# Swapping side chains in a minibinder for a UspA domain protein

The target is a bacterial UspA domain protein, a member of the universal stress protein family. The binding site is its last strand, together with neighbouring helices and loops.

Target sequence: MFKNILLATDGSDHSRRAIDQTLKMVSPHKEEVHIDLVYVVDGETSKQDVLNYGDSHTATKKRKEKFLDVIKYVESAGVSTKFLMLHGDPAEEMIEYANQEDYDCVVIGSRGRNKWQTLILGSVSHKLVKYVQSPVIVVK

Starting binder, 63 residues: NNKKAFEENDIIFAANLDQSKYSKKQLIEMGKEYLKTLRKEGNKLKRIDIEVIGGTLFIAFLN

All structures and binding effects described here come from prediction, not measurement.

The binder's first strand pairs with the target backbone at Val136 and Val138, and the preceding loop continues the pairing at Lys140. The binder's second helix lies against target Phe2, Met25 and Pro135. Every swap is in the binder, and each mutant is built from and compared with the best design so far.

## Alanine 14 to phenylalanine, lysine 21 to asparagine

Is the binder predicted to bind better with these swaps? No, worse.

Phe14 keeps alanine's contacts and also reaches target Val138. In the following loop, Asn21 bonds to target Gln133 but gives up lysine's salt bridge to Asp102 and hydrogen bond to Tyr103. Either those losses or crowding at the paired strands could be responsible. The starting design stays.

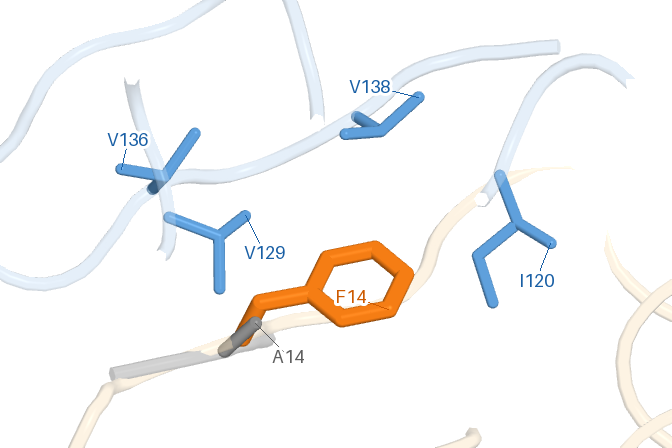
Alanine 14 to phenylalanine, with the old side chain gray, the new one orange, and target Ile120, Val129, Val136 and Val138 blue. In every panel, a dashed line is a polar contact in that particular model; the discussion ignores those that don't recur across predictions.

## Aspartate 10 to methionine, tyrosine 22 to tryptophan

Does this mutant hold the target more tightly? Seemingly not; its predicted grip stays similar.

Both positions lie in loops. Met10 keeps the backbone bond to target Lys140 and adds packing there, while Trp22 loses tyrosine's contact with target Pro135. The effects may cancel, or both may be small. Neither swap is kept.

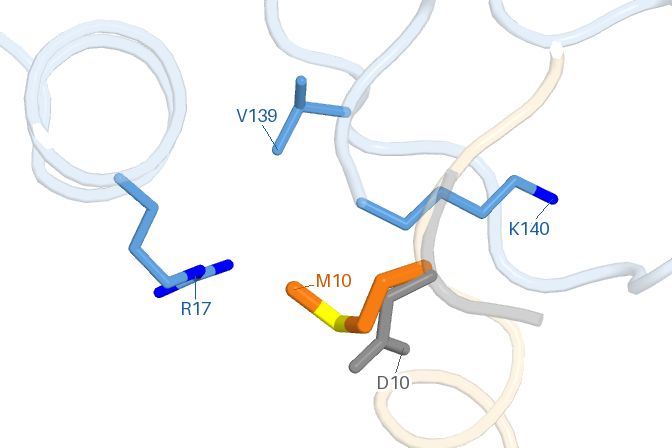
Aspartate 10 to methionine, beside target Arg17, Val139 and Lys140.

## Phenylalanine 6 to isoleucine, asparagine 9 to alanine

What happens when these swaps go in? Predicted binding increases greatly.

Phe6, in the first helix, has no lasting target contact, and loop residue Asn9 only grazes target Lys140. Their replacements both hydrogen-bond to Lys140 through the backbone, as does binder Glu7, and Ile6 rests on target Ile120. The pair may let this segment settle around the target's chain end. This becomes the best design so far.

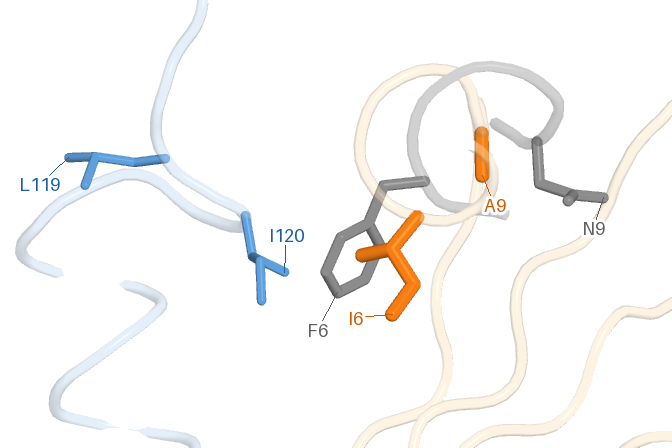
Phenylalanine 6 to isoleucine and asparagine 9 to alanine, with target Leu119 and Ile120.

## Isoleucine 12 to valine, threonine 37 to isoleucine

Can these swaps be regarded as beneficial? No, they are predicted to be inconsequential.

Strand residue 12 bonds to target Val138 through its backbone, which valine supplies equally well. On the second helix, Ile37 meets target Met25 and Pro28 just as threonine does. Both swaps are set aside.

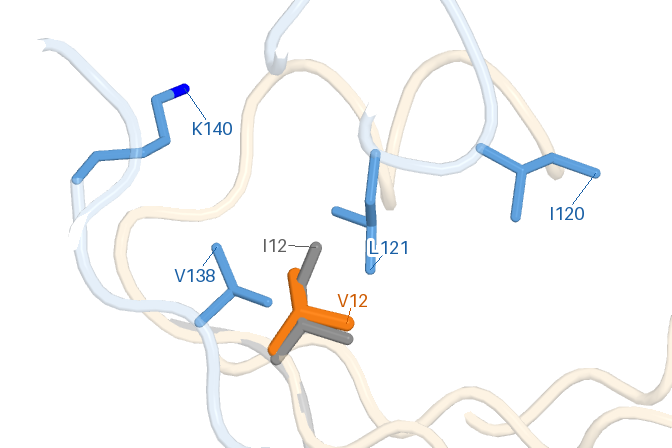
Isoleucine 12 to valine, near target Ile120, Leu121, Val138 and Lys140.

## Glutamate 8 to aspartate, aspartate 10 to phenylalanine

Is binding expected to be better with this pair? No, far worse.

Before the swaps, Glu8's backbone bonds to target Arg113, while Asp10 forms a salt bridge with that arginine and pairs with target Lys140. The mutant cannot be placed reliably, so its contacts are unknown. A bulky ring may disrupt this polar turn, though the shorter residue 8 could contribute. Neither is kept.

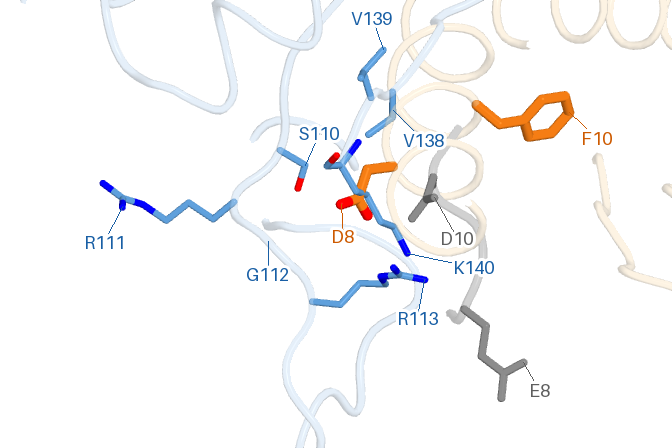
Glutamate 8 to aspartate and aspartate 10 to phenylalanine, laid onto the earlier pose near target Arg113, Val138 and Lys140.

## Phenylalanine 13 to methionine, methionine 30 to arginine

Does this mutant hold on more tightly? Seemingly yes, according to the prediction.

Strand residue Met13 keeps phenylalanine's contacts with target Phe2 and Ile137 and adds Pro135, perhaps because a flexible chain fits this hydrophobic patch more closely. On the second helix, Arg30 lies against target Phe2 as methionine does. The gain comes even though binder Asp10 loses its salt bridge to target Arg113. Both swaps carry forward, their separate shares unknown.

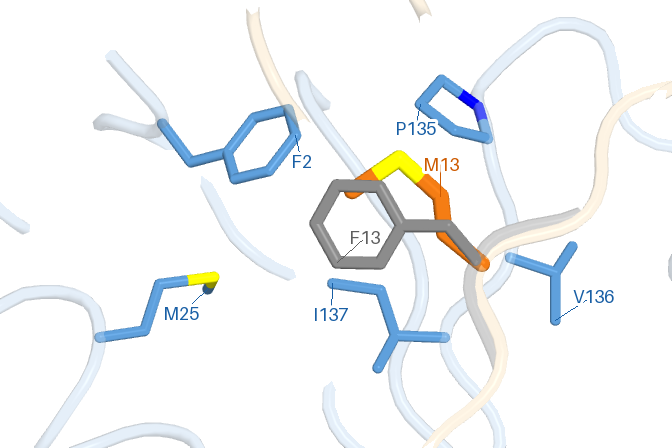
Phenylalanine 13 to methionine, among target Phe2, Met25, Pro135 and Ile137.

## Glutamate 7 to aspartate, isoleucine 12 to tyrosine

Suppose both swaps are introduced: what happens? Computed binding stays put.

Asp7 preserves the backbone bond to target Lys140. Tyr12 keeps the strand pairing and lays its ring against target Val138 and Lys140, but the added contact brings the pair no evident advantage. The best design so far is unchanged.

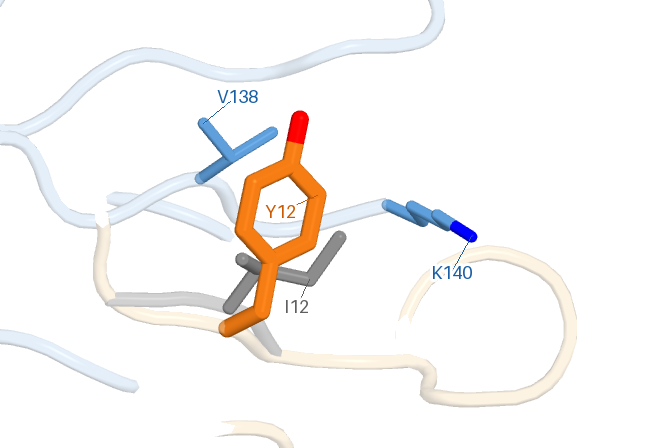
Isoleucine 12 to tyrosine, beside target Val138 and Lys140.

## Lysine 21 to arginine, glutamate 41 to lysine

Does this pair benefit engagement of the target? No, its modelled effect is negligible.

Arg21 keeps the positive charge and the salt bridge to target Asp102, though not the bond to Tyr103. Residue 41, on the second helix, only skims the target in either form. Salt bridges from binder Asp10 to target Arg113 and binder Arg30 to target Asp104 appear without a net gain. Neither swap is adopted.

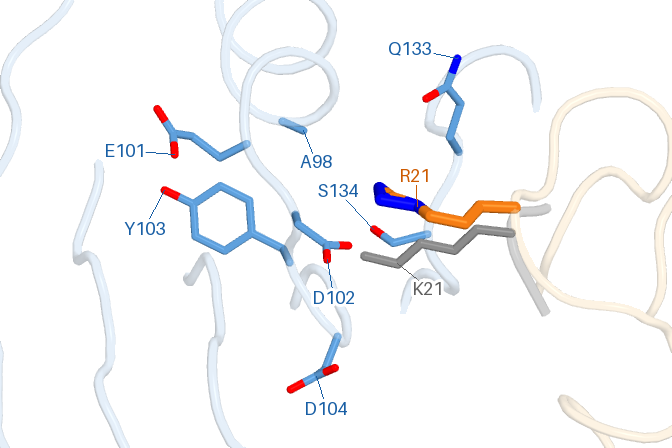
Lysine 21 to arginine, near target Asp102, Tyr103, Gln133 and Ser134.

## Glutamate 7 to aspartate, isoleucine 11 to glutamate

Is the binder predicted to do better with these swaps? No, far worse.

The binder shifts to a different pose. Glu11 lacks isoleucine's packing against target Gln21, and Asp7 loses the bond to target Lys140. Since Asp7 is tolerated in an earlier mutant, the likelier cause is a charge replacing a hydrophobic strand residue. Both swaps are dropped.

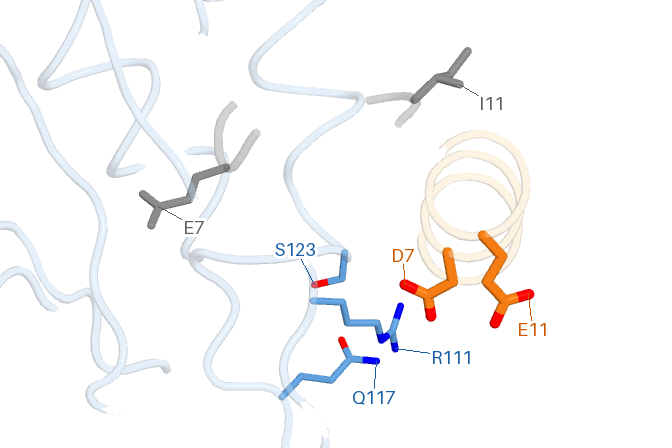
Glutamate 7 to aspartate and isoleucine 11 to glutamate, with the old binder laid onto the new pose near target Arg111, Gln117 and Ser123.

## Arginine 30 to valine, tyrosine 34 to leucine

Does this mutant grip more firmly? Seemingly yes; its modelled hold tightens.

Val30 and Leu34 touch the same target residues as their predecessors, Phe2 and Met25. Further along the helix, binder Leu38 now meets target Met25, and binder Glu41 reaches target Lys24 and Ser27. Together, the smaller hydrophobic side chains may let the helix sit closer. This becomes the best design so far.

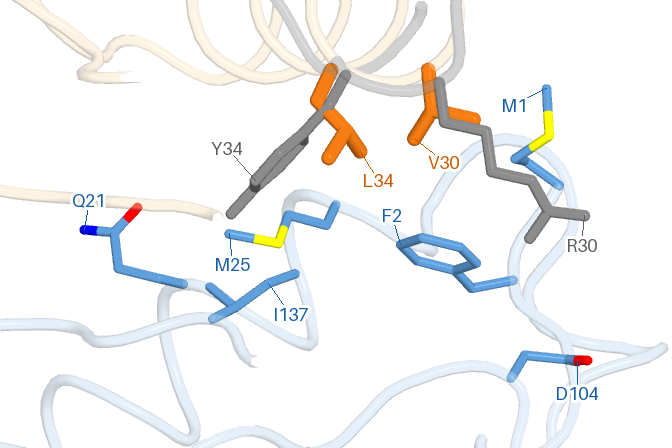
Arginine 30 to valine and tyrosine 34 to leucine, with target Phe2, Gln21, Met25 and Ile137.

## Isoleucine 6 to phenylalanine, glutamate 41 to glutamine

What do these swaps do to binding? It is predicted to stay level.

Gln41 reproduces glutamate's contacts with target Lys24 and Ser27, so the charge seems dispensable. Phe6 loses the backbone bond to target Lys140 at little apparent cost, hinting that Ala9 matters more in the earlier gain. Ile6 and Glu41 remain.

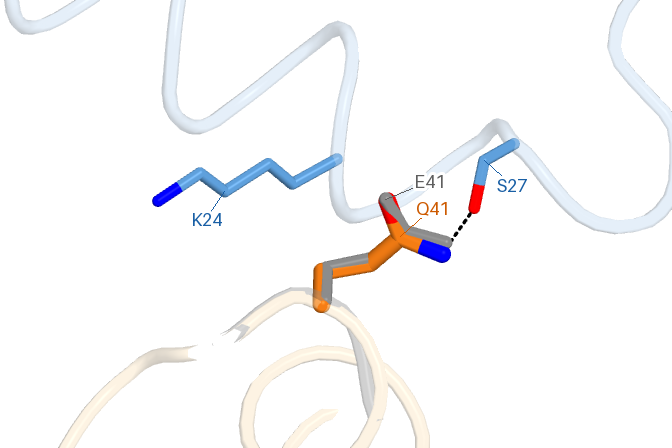
Glutamate 41 to glutamine, beside target Lys24 and Ser27.

## Glutamate 8 to aspartate, glutamine 19 to histidine

Can this pair be counted as helpful? No, it makes little difference to computed binding.

Residue 8 is marginal to the interface before and after. Loop residue His19 loses glutamine's hydrogen bond to target Lys130 and contact with Tyr131, and binder Ile6 loses its bond to target Lys140. The contacts do not explain why these losses are tolerated. Neither swap is kept.

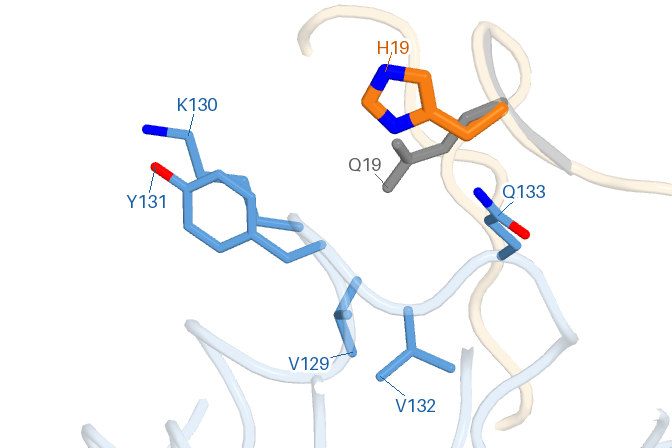
Glutamine 19 to histidine, near target Lys130, Tyr131 and Gln133.

## Alanine 9 to glutamate, alanine 14 to valine

Is binding expected to improve with these replacements? No, it worsens.

Binder residues 9 and 6 both lose their backbone bonds to target Lys140, although glutamate might seem a natural partner for lysine. Val14 keeps alanine's contacts with target Val129 and Val136. A disturbed turn or extra bulk in the strand could explain the result. Both alanines stay.

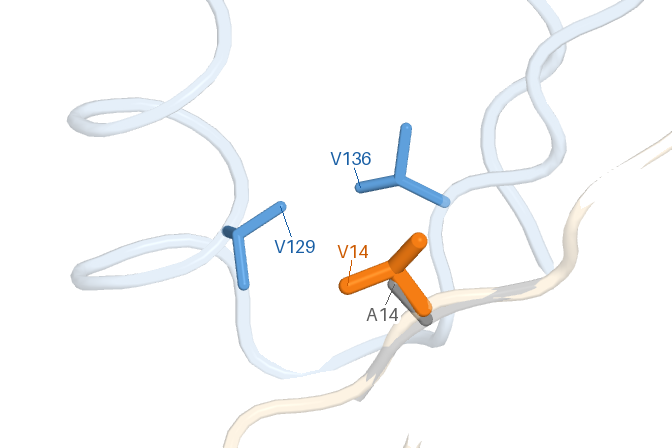
Alanine 14 to valine, beside target Val129 and Val136.

## Isoleucine 6 to arginine, asparagine 43 to leucine

Does this mutant cling more tightly? Seemingly not; its predicted grip loosens sharply.

Arg6 loses the backbone bond to target Lys140 and brings positive charge to an already basic region. Loop residue Leu43 touches target Lys24 and Met25, but its side chain cannot replace asparagine's hydrogen bonds to target Gln21 and Lys24. Either change could be costly, and both are discarded.

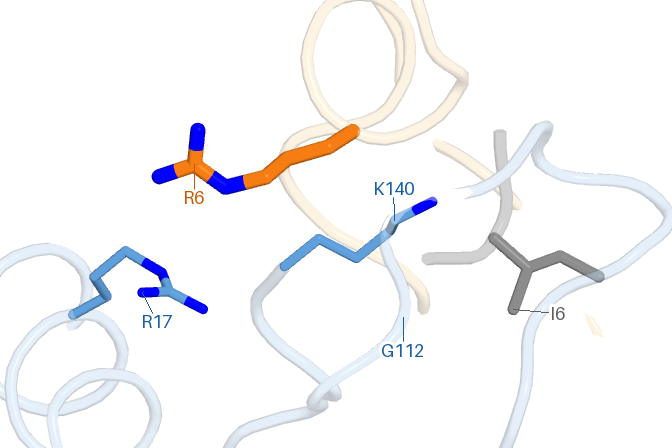
Isoleucine 6 to arginine, with the old binder laid onto the new pose near target Arg17, Gly112 and Lys140.

## Leucine 38 to alanine, phenylalanine 58 to leucine

What happens when both side chains shrink? Modelled binding decreases.

Ala38 loses leucine's packing against target Lys24 and Met25, and hydrogen bonds from binder Glu41 to target Ser27 and binder Asn43 to target Lys24 vanish too. Phe58, in the third strand, only brushes target Leu121, and Leu58 makes no lasting contact. Weaker helix packing is a plausible cause, though residue 58 may support the binder's fold. Neither swap carries forward.

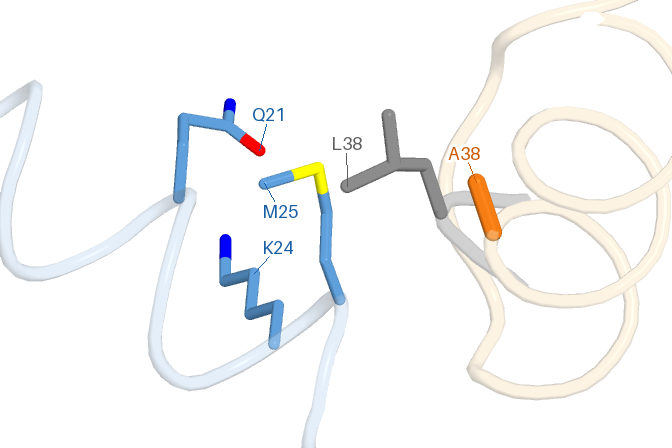
Leucine 38 to alanine, near target Gln21, Lys24 and Met25.

## Aspartate 10 to methionine, alanine 14 to leucine

Can these swaps be considered beneficial? No, they are predicted to be highly detrimental.

No dependable bound arrangement emerges. Methionine cannot make the salt bridge that Asp10 has with target Arg113 at this stage, and leucine needs more room than alanine beside target Val129. Met10 is tolerated earlier, in a design lacking that bridge, so suspicion falls tentatively on Leu14. Both are dropped.

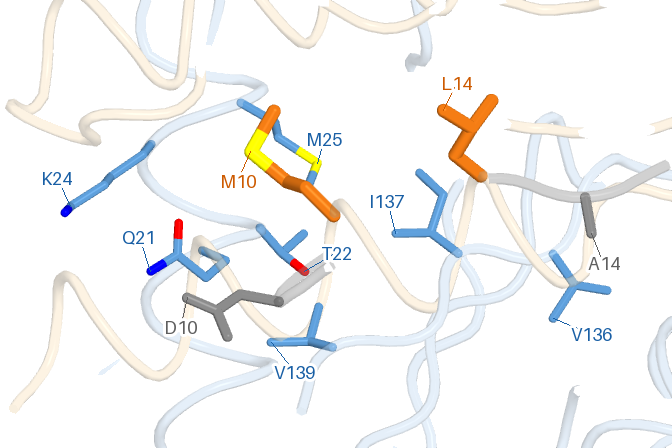
Aspartate 10 to methionine and alanine 14 to leucine, laid onto the earlier pose with target Gln21, Met25, Val136, Ile137 and Val139.

## The resulting design and what the target wants

The best design overall carries Ile6, Ala9, Met13, Val30 and Leu34. It is predicted to bind far better than the start, with a confidently modelled interface.

Final sequence: NNKKAIEEADIIMAANLDQSKYSKKQLIEVGKELLKTLRKEGNKLKRIDIEVIGGTLFIAFLN

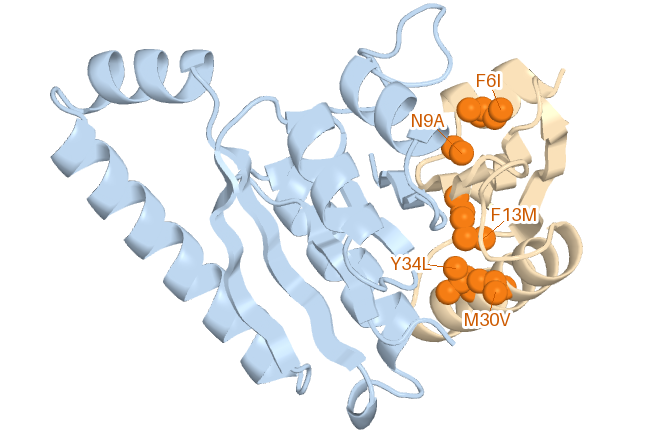
The whole final complex, with the target pale blue, the binder pale orange and side chains that differ from the start as orange spheres.

The predictions favor a binder that extends the target's sheet through backbone bonds from positions 10, 12 and 14. Position 12 accepts several side chains, while the preferred designs have hydrophobic Ile11, flexible Met13 and small Ala14. Just upstream, a turn containing Ala9 and Asp10 offers its backbone to target Lys140. Downstream, lysine or arginine at binder position 21 complements target Asp102.

On the binder's second helix, they favor moderately sized hydrophobic residues, Val30, Leu34 and Leu38, over target Phe2 and Met25, followed by polar residues at binder positions 41 and 43 for hydrogen bonding.

They argue against enlarging binder residue 14, putting charge at 6, 9 or 11, placing an aromatic ring at 10, trimming Leu38 or making residue 43 hydrophobic. Because the swaps all come in pairs, each single-position preference remains an inference.